# Fitting a helical minibinder to an FkbM family methyltransferase

This site poses a problem of mixed chemistry. Exposed aromatic and aliphatic side chains lie beside the polar backbone of a strand, a glutamate and an arginine-rich tail. A binder has to cover the greasy parts while replacing the hydrogen bonds to water that it takes from the polar ones.

The target is a bacterial FkbM family methyltransferase: MPSQFGQDQLVLQLLNGQRNGYFLDTGAADGLRSSNTALLEREFGWRGLCVEPNTTFYQRLIRNRNCQCLNACLYDRVADLPFLEAAGTLGGLVNAFAPAQLAHAVRTQRLTLDAAGHPPLVSKRTMTLATALSQARAPAVIDYWSLDTEGSELALLRSFPFERHTFNIITVEHNHQPARAAIRGFLEARGFIFVTAWFIDDCYLRAAAFPRRHAGSVVWRRRY

The starting binder has 63 residues and two main helices: MTLSEILDILRRLNAEQRAKFEAELEAAGGDPEKTAYARFLIVMIDRQLENAIAYLREKYGDD

In silico complex, binder last:
Amino acid sequence: MPSQFGQDQLVLQLLNGQRNGYFLDTGAADGLRSSNTALLEREFGWRGLCVEPNTTFYQRLIRNRNCQCLNACLYDRVADLPFLEAAGTLGGLVNAFAPAQLAHAVRTQRLTLDAAGHPPLVSKRTMTLATALSQARAPAVIDYWSLDTEGSELALLRSFPFERHTFNIITVEHNHQPARAAIRGFLEARGFIFVTAWFIDDCYLRAAAFPRRHAGSVVWRRRY
Amino acid sequence: MTLSEILDILRRLNAEQRAKFEAELEAAGGDPEKTAYARFLIVMIDRQLENAIAYLREKYGDD
Repeated sequence: MPSQFGQDQLVLQLLNGQRNGYFLDTGAADGLRSSNTALLEREFGWRGLCVEPNTTFYQRLIRNRNCQCLNACLYDRVADLPFLEAAGTLGGLVNAFAPAQLAHAVRTQRLTLDAAGHPPLVSKRTMTLATALSQARAPAVIDYWSLDTEGSELALLRSFPFERHTFNIITVEHNHQPARAAIRGFLEARGFIFVTAWFIDDCYLRAAAFPRRHAGSVVWRRRY
Repeated sequence: MTLSEILDILRRLNAEQRAKFEAELEAAGGDPEKTAYARFLIVMIDRQLENAIAYLREKYGDD
């Protein structure tokens, strides 16, 4: 099973085993190990877009997957920003890191600091999701978004091109406290329902995509 | 989709994933670190199910 904790199975159950869907995988890494989308592509006929900023991981990604793959660093604007690529799976845009996240990545990955005490950063020219989705010719409806960018998740959610696209299910990694509560508020204000935490991820679904099954019943009403 | 259907999905998936951790616990063969990790994952999956049920019922009511 490609996903670490069965996030792909959770998505499939919520979608009643949907085949031939479209995924967006931001932070795809090598596209295979712990991938939330590889099973959807391989076994359920899904297509999609995988985005990975780390060049070494990207080279593995394009060998492991048949979907569209993009070597890009996603953000809410186009800019040249410092990126901690040497930290591998703990890498990301340093300006988007939570407190202590940089120090944790340096320690865990045993990174060598320079004479001034700085970690090895590279400059990445960022790209918006609007541009990435346009370049990929993504459909208006994205069935599943797997979001794990090591700190920029809220920035990507806030800059998502809702005027041209939507998504029905999202799993978003929550290890980056304190943004977890802000992400929940953002999604719930836009008609998404928090379904469950699922290990390192939170899962949300868009209520409008899952209408009532019975006349006279309201599934997604708020209690008063 | 009803609240009850979502909760049934969560319970089924919890049971399936829990069974995998229980198999890992058995396969650990008494290794202290592997045993502790598998038990931790079982506690986590049960805790997250309890929390999800409580949250969804509080916010969206009974089905």

All structures here are computed, and so is every verdict on whether a change strengthens, weakens or maintains binding. Each step makes changes to the binder and is compared with the incumbent, the best design so far.

## Step 1

With Asn14Phe + Leu56Trp, the modelled interface deteriorates sharply. Phe14 packs against target Thr196 and Trp198, where asparagine only grazed Trp198. Trp56 keeps leucine's contact with target Val195, adds a hydrogen bond to its backbone and reaches Ile193 and Trp220. However, binder Ile9, Leu10 and Ile45 lose their packing on target Leu14, Val195 and Trp198, respectively. The larger rings may be propping the helices away from the surface.

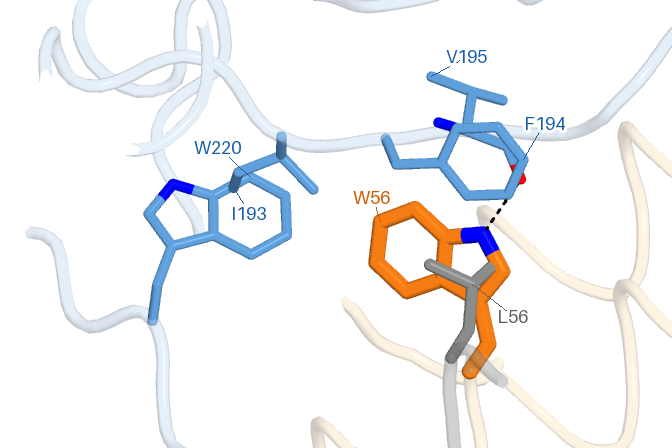
Leu56Trp beside target Ile193, Phe194, Val195 and Trp220, with the old side chain gray, the new one orange and target residues blue. Dashes in these pictures mark polar contacts in a single prediction; some don't hold up in repeat predictions, and the text doesn't count them.

## Step 2

Glu5Pro + Ile6Ala + Tyr60Leu + Gly61Glu is predicted to be very harmful, and the binder cannot be placed reliably. In the incumbent, Glu5 forms a salt bridge with target Arg213, while Ile6 and Tyr60 both lean on target Trp220. Shrinking both could uncover that indole, and proline may also disturb helix 1.

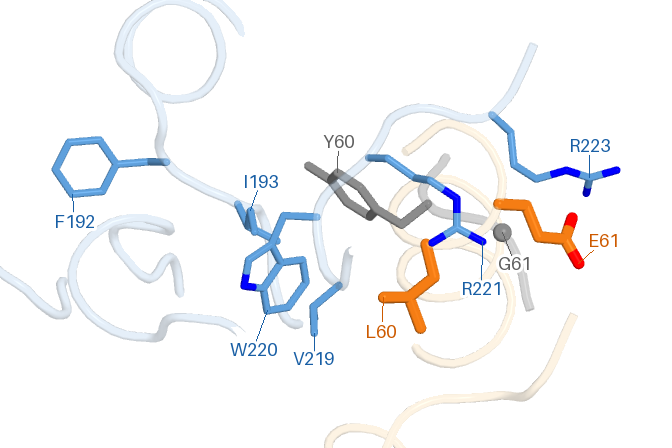
Tyr60Leu + Gly61Glu, overlaid on the incumbent's pose near target Ile193, Trp220 and Arg223.

## Step 3

Predicted affinity falls steeply with Leu10Ser + Lys59Trp, and no dependable pose emerges. Binder Leu10 normally covers target Val195 and Thr196, and Lys59 pairs with target Glu188. Serine offers little nonpolar surface and tryptophan has no charge, so either could be responsible.

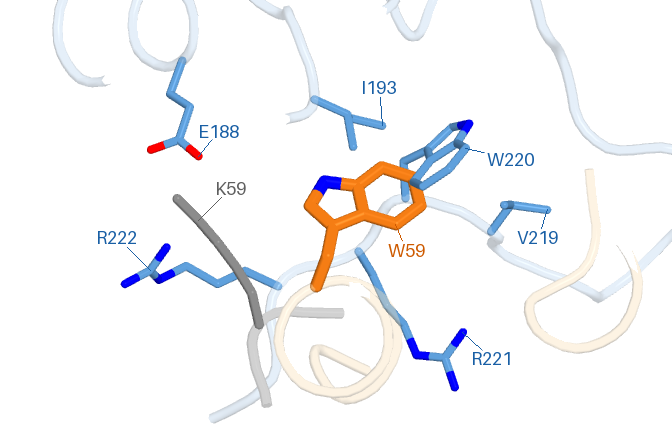
Lys59Trp, overlaid on the incumbent's pose near target Glu188, Ile193 and Arg222.

## Step 4

Tyr55His + Lys59Arg outperforms the incumbent in silico and replaces it. The shorter His55 trades tyrosine's hydrogen bond to target Glu188 for one to the backbone of Phe194, while still packing on that residue. Arg59 preserves the Glu188 salt bridge and adds packing and a hydrogen bond with target Tyr224, although it now lies near the like charge of target Arg184 as well as Arg222. Either change could account for the gain.

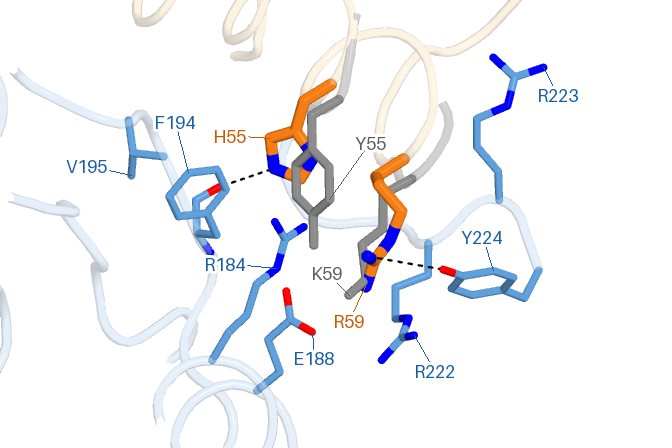
Tyr55His + Lys59Arg among target Arg184, Glu188, Phe194, Arg222 and Tyr224.

## Step 5

Leu10Gln + Leu13Asp + Arg59Trp + Tyr60Trp underperforms badly in silico, leaving the binding mode uncertain. Binder Leu13 normally nestles among target Gln9, Leu10, Gln13 and Trp198, where burying a carboxylate would probably be costly. The variant also puts an amide against target Thr196, removes the charge facing Glu188 and enlarges the ring beside Trp220.

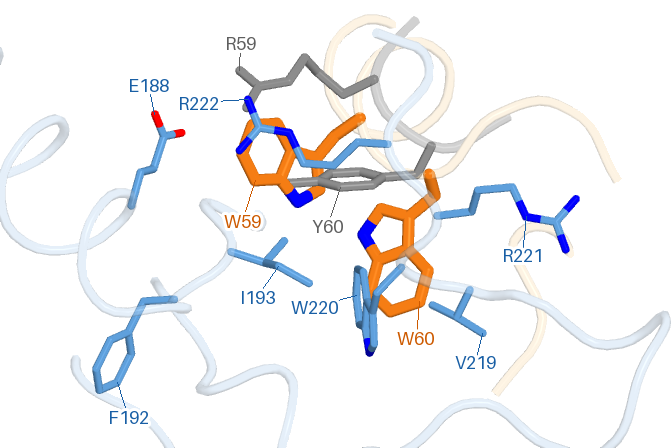
Arg59Trp + Tyr60Trp, overlaid on the incumbent's pose near target Glu188, Ile193 and Trp220.

## Step 6

The modelled interface deteriorates severely under Leu10Tyr + Ile45Leu + Asp62Arg + Asp63Ser, with no trustworthy pose. Tyrosine may be too large for leucine's place on target Thr196, and Leu45 reshapes a contact with target Trp198 and Phe199. The binder's tail also loses the acid that pairs with target Arg223 and gains a potentially repulsive arginine.

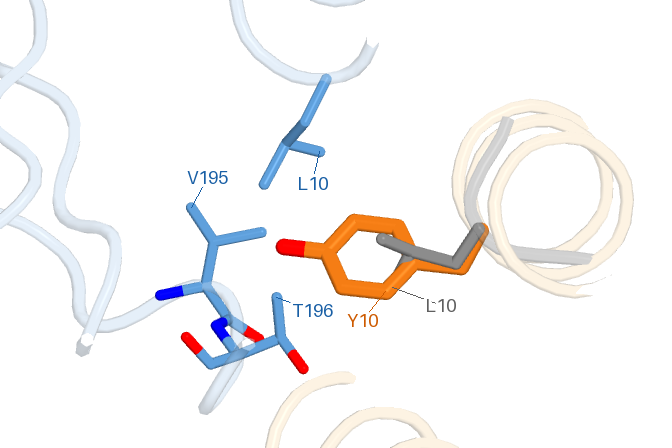
Leu10Tyr, overlaid on the incumbent's pose near target Leu10, Val195 and Thr196.

## Step 7

For Ile6Ala + Ile45Arg, predicted affinity drops a long way and the placement is unreliable. Alanine has less reach toward target Trp220 than isoleucine, while arginine brings a long, charged side chain to the spot facing target Trp198 and Phe199. Lost packing and crowding are both plausible causes.

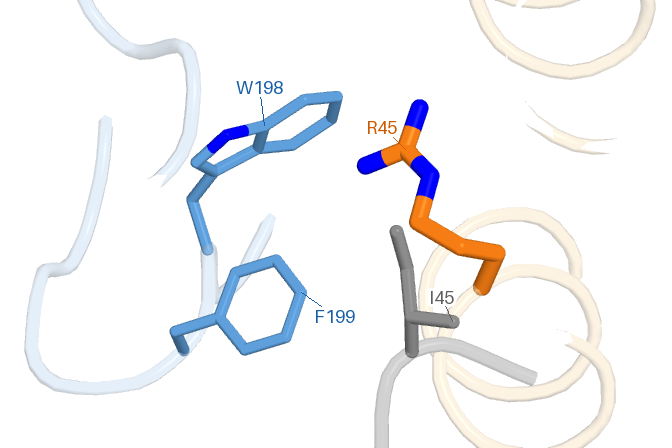
Ile45Arg beside target Trp198 and Phe199.

## Step 8

Tyr37Phe + Phe40His + Glu58Gln + Arg59Lys is predicted to be harmless, with no real gain, so the incumbent stays. Positions 37 and 40 contribute little contact before or after. Lys59 keeps the salt bridge to target Glu188, but the contacts with target Tyr224 go, as do the bonds from positions 58, 59 and 63 to target Arg223. These links to the target's tail seem dispensable, which hints that His55 mattered more in step 4.

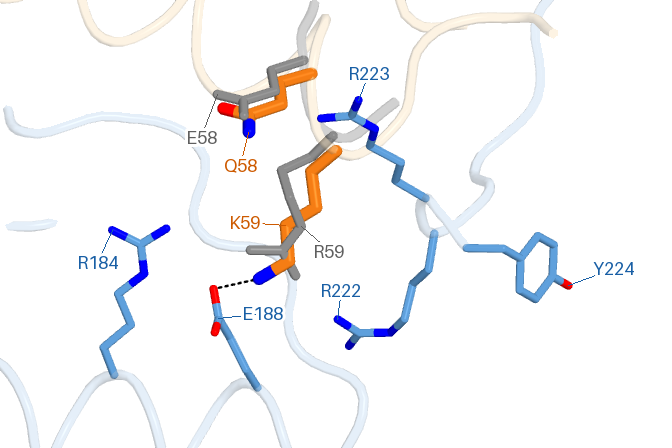
Glu58Gln + Arg59Lys near target Glu188, Arg223 and Tyr224.

## Step 9

Arg12Ala + Leu56Met + Arg57Asp + Tyr60His is predicted to do major harm, and no convincing complex forms. Ala12 cannot make arginine's hydrogen bond to target Gln13. The other changes alter a light touch on target Phe194 and Val195, reverse a charge near Arg223 and shrink the ring against Ile193 and Trp220. Their effects cannot be separated here.

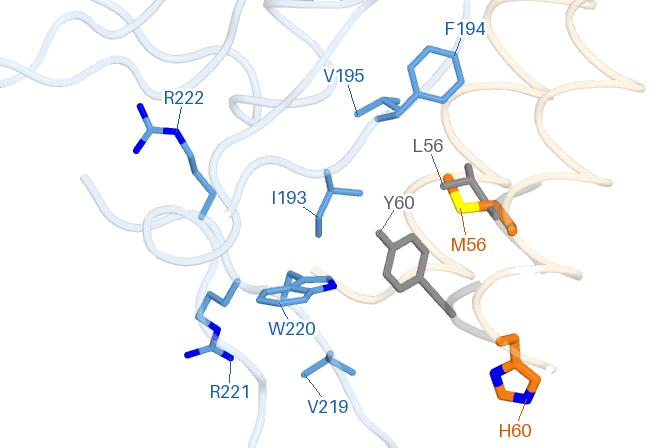
Leu56Met + Tyr60His near target Ile193, Val195 and Trp220.

## Step 10

Thr2Val + Leu10Ile + Leu13Ala + Tyr60Val leaves predicted affinity about level and is not kept. Ile10 shifts the packing from target Thr196 to Val195, and Ala13 still reaches target Leu10 and Trp198 despite its size. Val60 loses steady contact with the target, and binder Ile6 comes off target Trp220. New contacts from Val2 to target Arg212 and from binder Met1 to the backbone of target Pro211 may compensate.

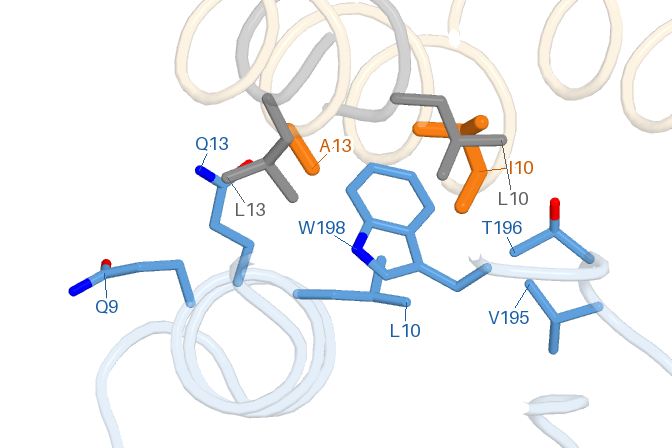
Leu10Ile + Leu13Ala near target Leu10, Gln13, Val195 and Trp198.

## Step 11

The modelled interface improves with Leu13Ala + Ile45Gly + Glu58Ser + Tyr60His, which becomes the incumbent. His60 retains the packing on target Ile193 and Trp220 and adds a hydrogen bond to the backbone of Arg221. Its presence in step 9 therefore seems unlikely to explain that loss alone.

The other side chains also shrink. Ala13 keeps target Leu10 and Trp198 but releases Gln9 and Gln13, Gly45 only brushes target Phe199, and the backbone hydrogen bond from position 58 to target Arg223 is gone. Meanwhile, binder Gln17 gains packing and a hydrogen bond at target Gly6, and binder Met1 bonds to the backbone of target Pro211. Less bulk may let the helices settle differently, though no single change can take the credit.

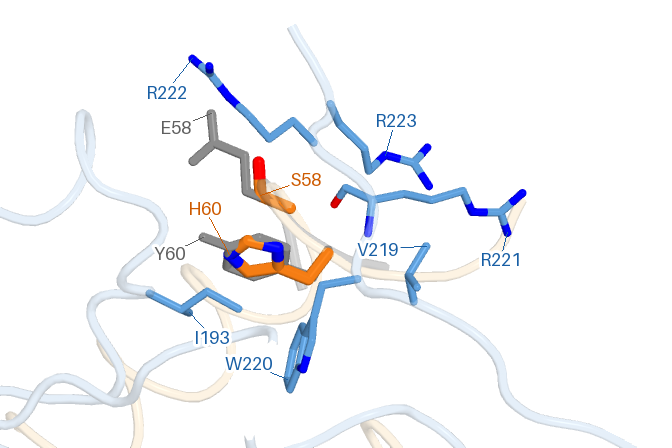
Glu58Ser + Tyr60His near target Ile193, Trp220, Arg221 and Arg223.

## Step 12

Ala23Val + Glu26Arg performs much like the incumbent in silico and is set aside. Neither position holds steady contact with the target, before or after. Binder Gln17 loses a hydrogen bond to the backbone of target Phe5 and its packing on Gly6, apparently at little cost.

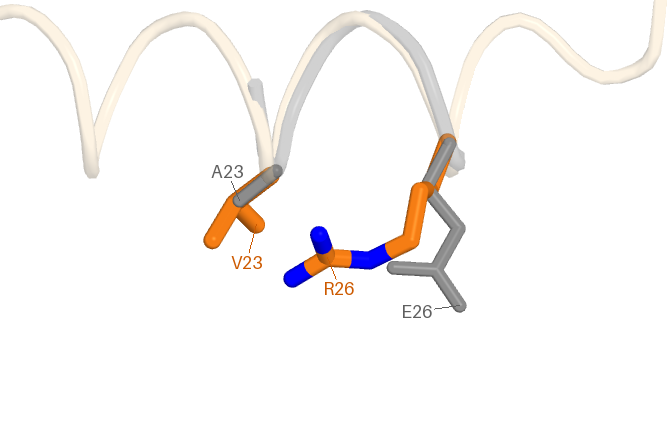
Ala23Val + Glu26Arg, with no target residue close enough to draw.

## Step 13

The modelled interface holds steady with Glu22Leu + Gly29Glu, so the incumbent remains. These positions also lie outside the interface. Binder Met1 picks up packing on target Leu14 while Gln17 lets go of target Gly6, suggesting again that Gln17's contacts can vary.

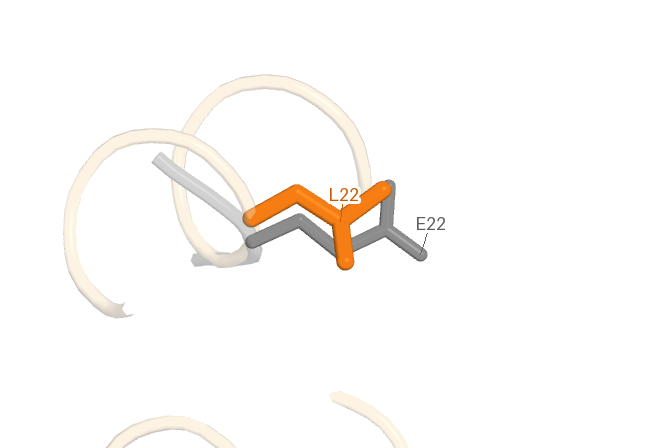
Glu22Leu, with no target residue near enough to appear.

## Step 14

Ile6Tyr + Leu41Phe sends predicted affinity sharply down, without a reliable pose. The incumbent's Ile6 rests on target Trp220 and its Leu41 on target Phe5. Pairing ring with ring can be favorable, but these spaces may only accommodate the smaller aliphatic side chains.

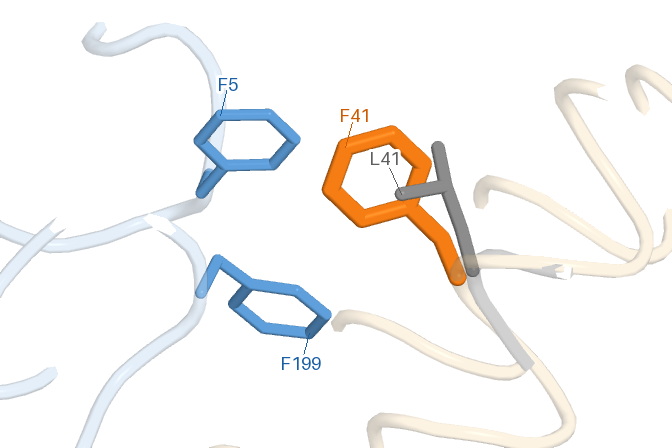
Leu41Phe, overlaid on the incumbent's pose near target Phe5 and Phe199.

## Step 15

Ile6Leu + Ala52Met + Leu56Ala + Gly61Leu underperforms by a wide margin in silico, and its position on the target is unresolved. Ala52's methyl sits against target Thr196, where methionine may not fit. A helical turn away, Ala56 removes much of the side chain covering target Val195, while Leu6 changes the branching presented to target Trp220.

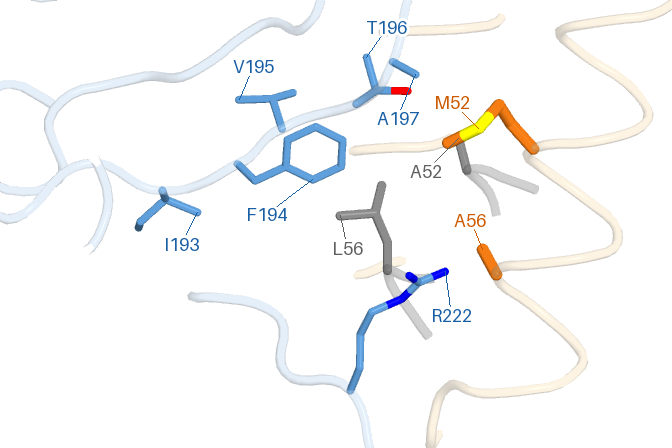
Ala52Met + Leu56Ala along target Phe194, Val195, Thr196 and Ala197.

## Step 16

A large fall in predicted affinity follows Arg12Met + Tyr37Lys + Gln48Ala + Leu56Phe, again with no credible pose. Gln48 packs on target Trp198 and Phe199 and hydrogen-bonds to the latter's backbone, which alanine's methyl cannot do. Phe56 may crowd target Val195. Binder Arg12 and Tyr37 only graze the target in this incumbent, so their role is unclear.

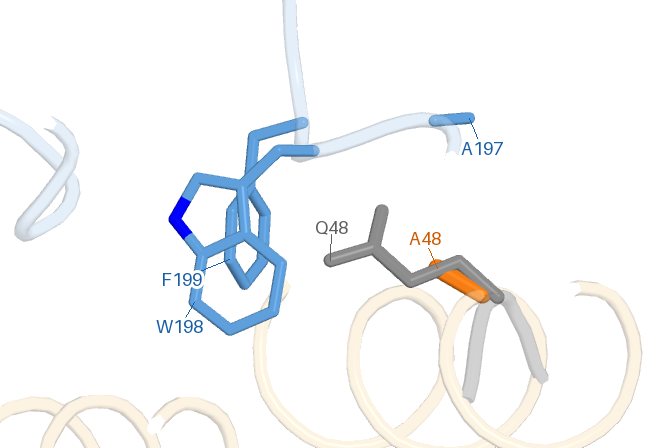
Gln48Ala, overlaid on the incumbent's pose near target Ala197, Trp198 and Phe199.

## Step 17

Gln48Asn + Asp63Asn is predicted to be harmless but no more, and is not carried forward. The shorter Asn48 packs on target Ala197 and gives up glutamine's contacts with Trp198 and Phe199, including the hydrogen bond. That bond thus appears optional, and its loss alone is a poor explanation for step 16. Position 63 has no steady partner either way.

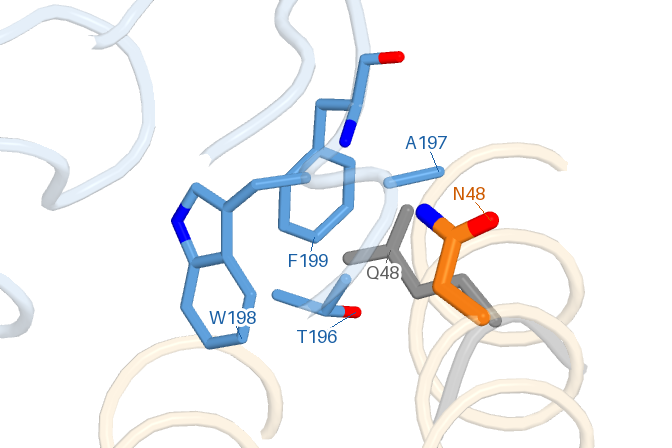
Gln48Asn beside target Ala197, Trp198 and Phe199.

## Step 18

With Ile6Val + Arg12Lys + Ala52Gln + Arg57Ala, the modelled interface deteriorates drastically and the pose is in doubt. Valine shortens the side chain meeting target Trp220, and glutamine may overfill the gap at target Thr196. Binder Arg12 and Arg57 have little or no target contact, although changing them could affect the binder's own fold.

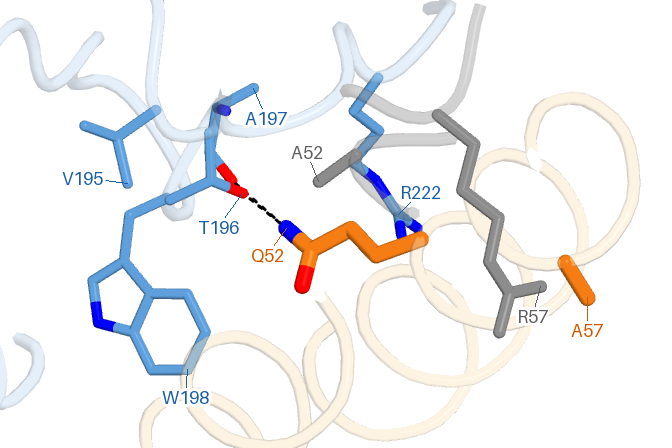
Ala52Gln + Arg57Ala near target Val195, Thr196 and Arg222.

## What this target wants from a binder

The best design comes from step 11 and carries Leu13Ala + Ile45Gly + Tyr55His + Glu58Ser + Lys59Arg + Tyr60His. It far outperforms the start in silico, with a confidently predicted interface.

Its sequence is: MTLSEILDILRRANAEQRAKFEAELEAAGGDPEKTAYARFLIVMGDRQLENAIAHLRSRHGDD

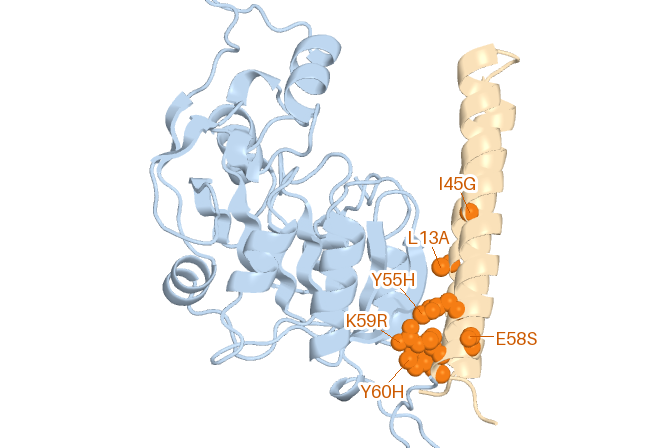
The final complex, with the target pale blue, the binder pale orange and side chains that differ from the start as orange spheres.

The predictions favor closely fitted aliphatic side chains along the target's strand and at Trp220. That means binder Ile6 on Trp220, leucine or isoleucine at binder position 10 over Val195, Ala52 against Thr196 and Leu56 on Val195. Every variant altering position 6, 52 or 56 fares much worse, though always with other changes present. The same holds for binder Arg12, which its sparse contacts do not explain.

Binder Phe21, Leu41 and Met44 provide nonpolar cover for target Phe5 and Phe199. Nearby, the best design has small residues at 13 and 45, and either glutamine or asparagine serves at 48. His55 and His60 each combine ring packing with a hydrogen bond to the target's backbone, and each arrives in a step predicted to be helpful. Arginine or lysine suits position 59, although its salt bridge to target Glu188 is not evident in the final model.

The predictions argue against new bulk at binder positions 6, 10, 52 and 56, polar replacements at 10, new charges at 13 or 45, and tryptophan at 59. These cautions are all inferred from combined changes. Substitutions at binder positions 22, 23, 26 and 29, away from the interface, bring no predicted gain.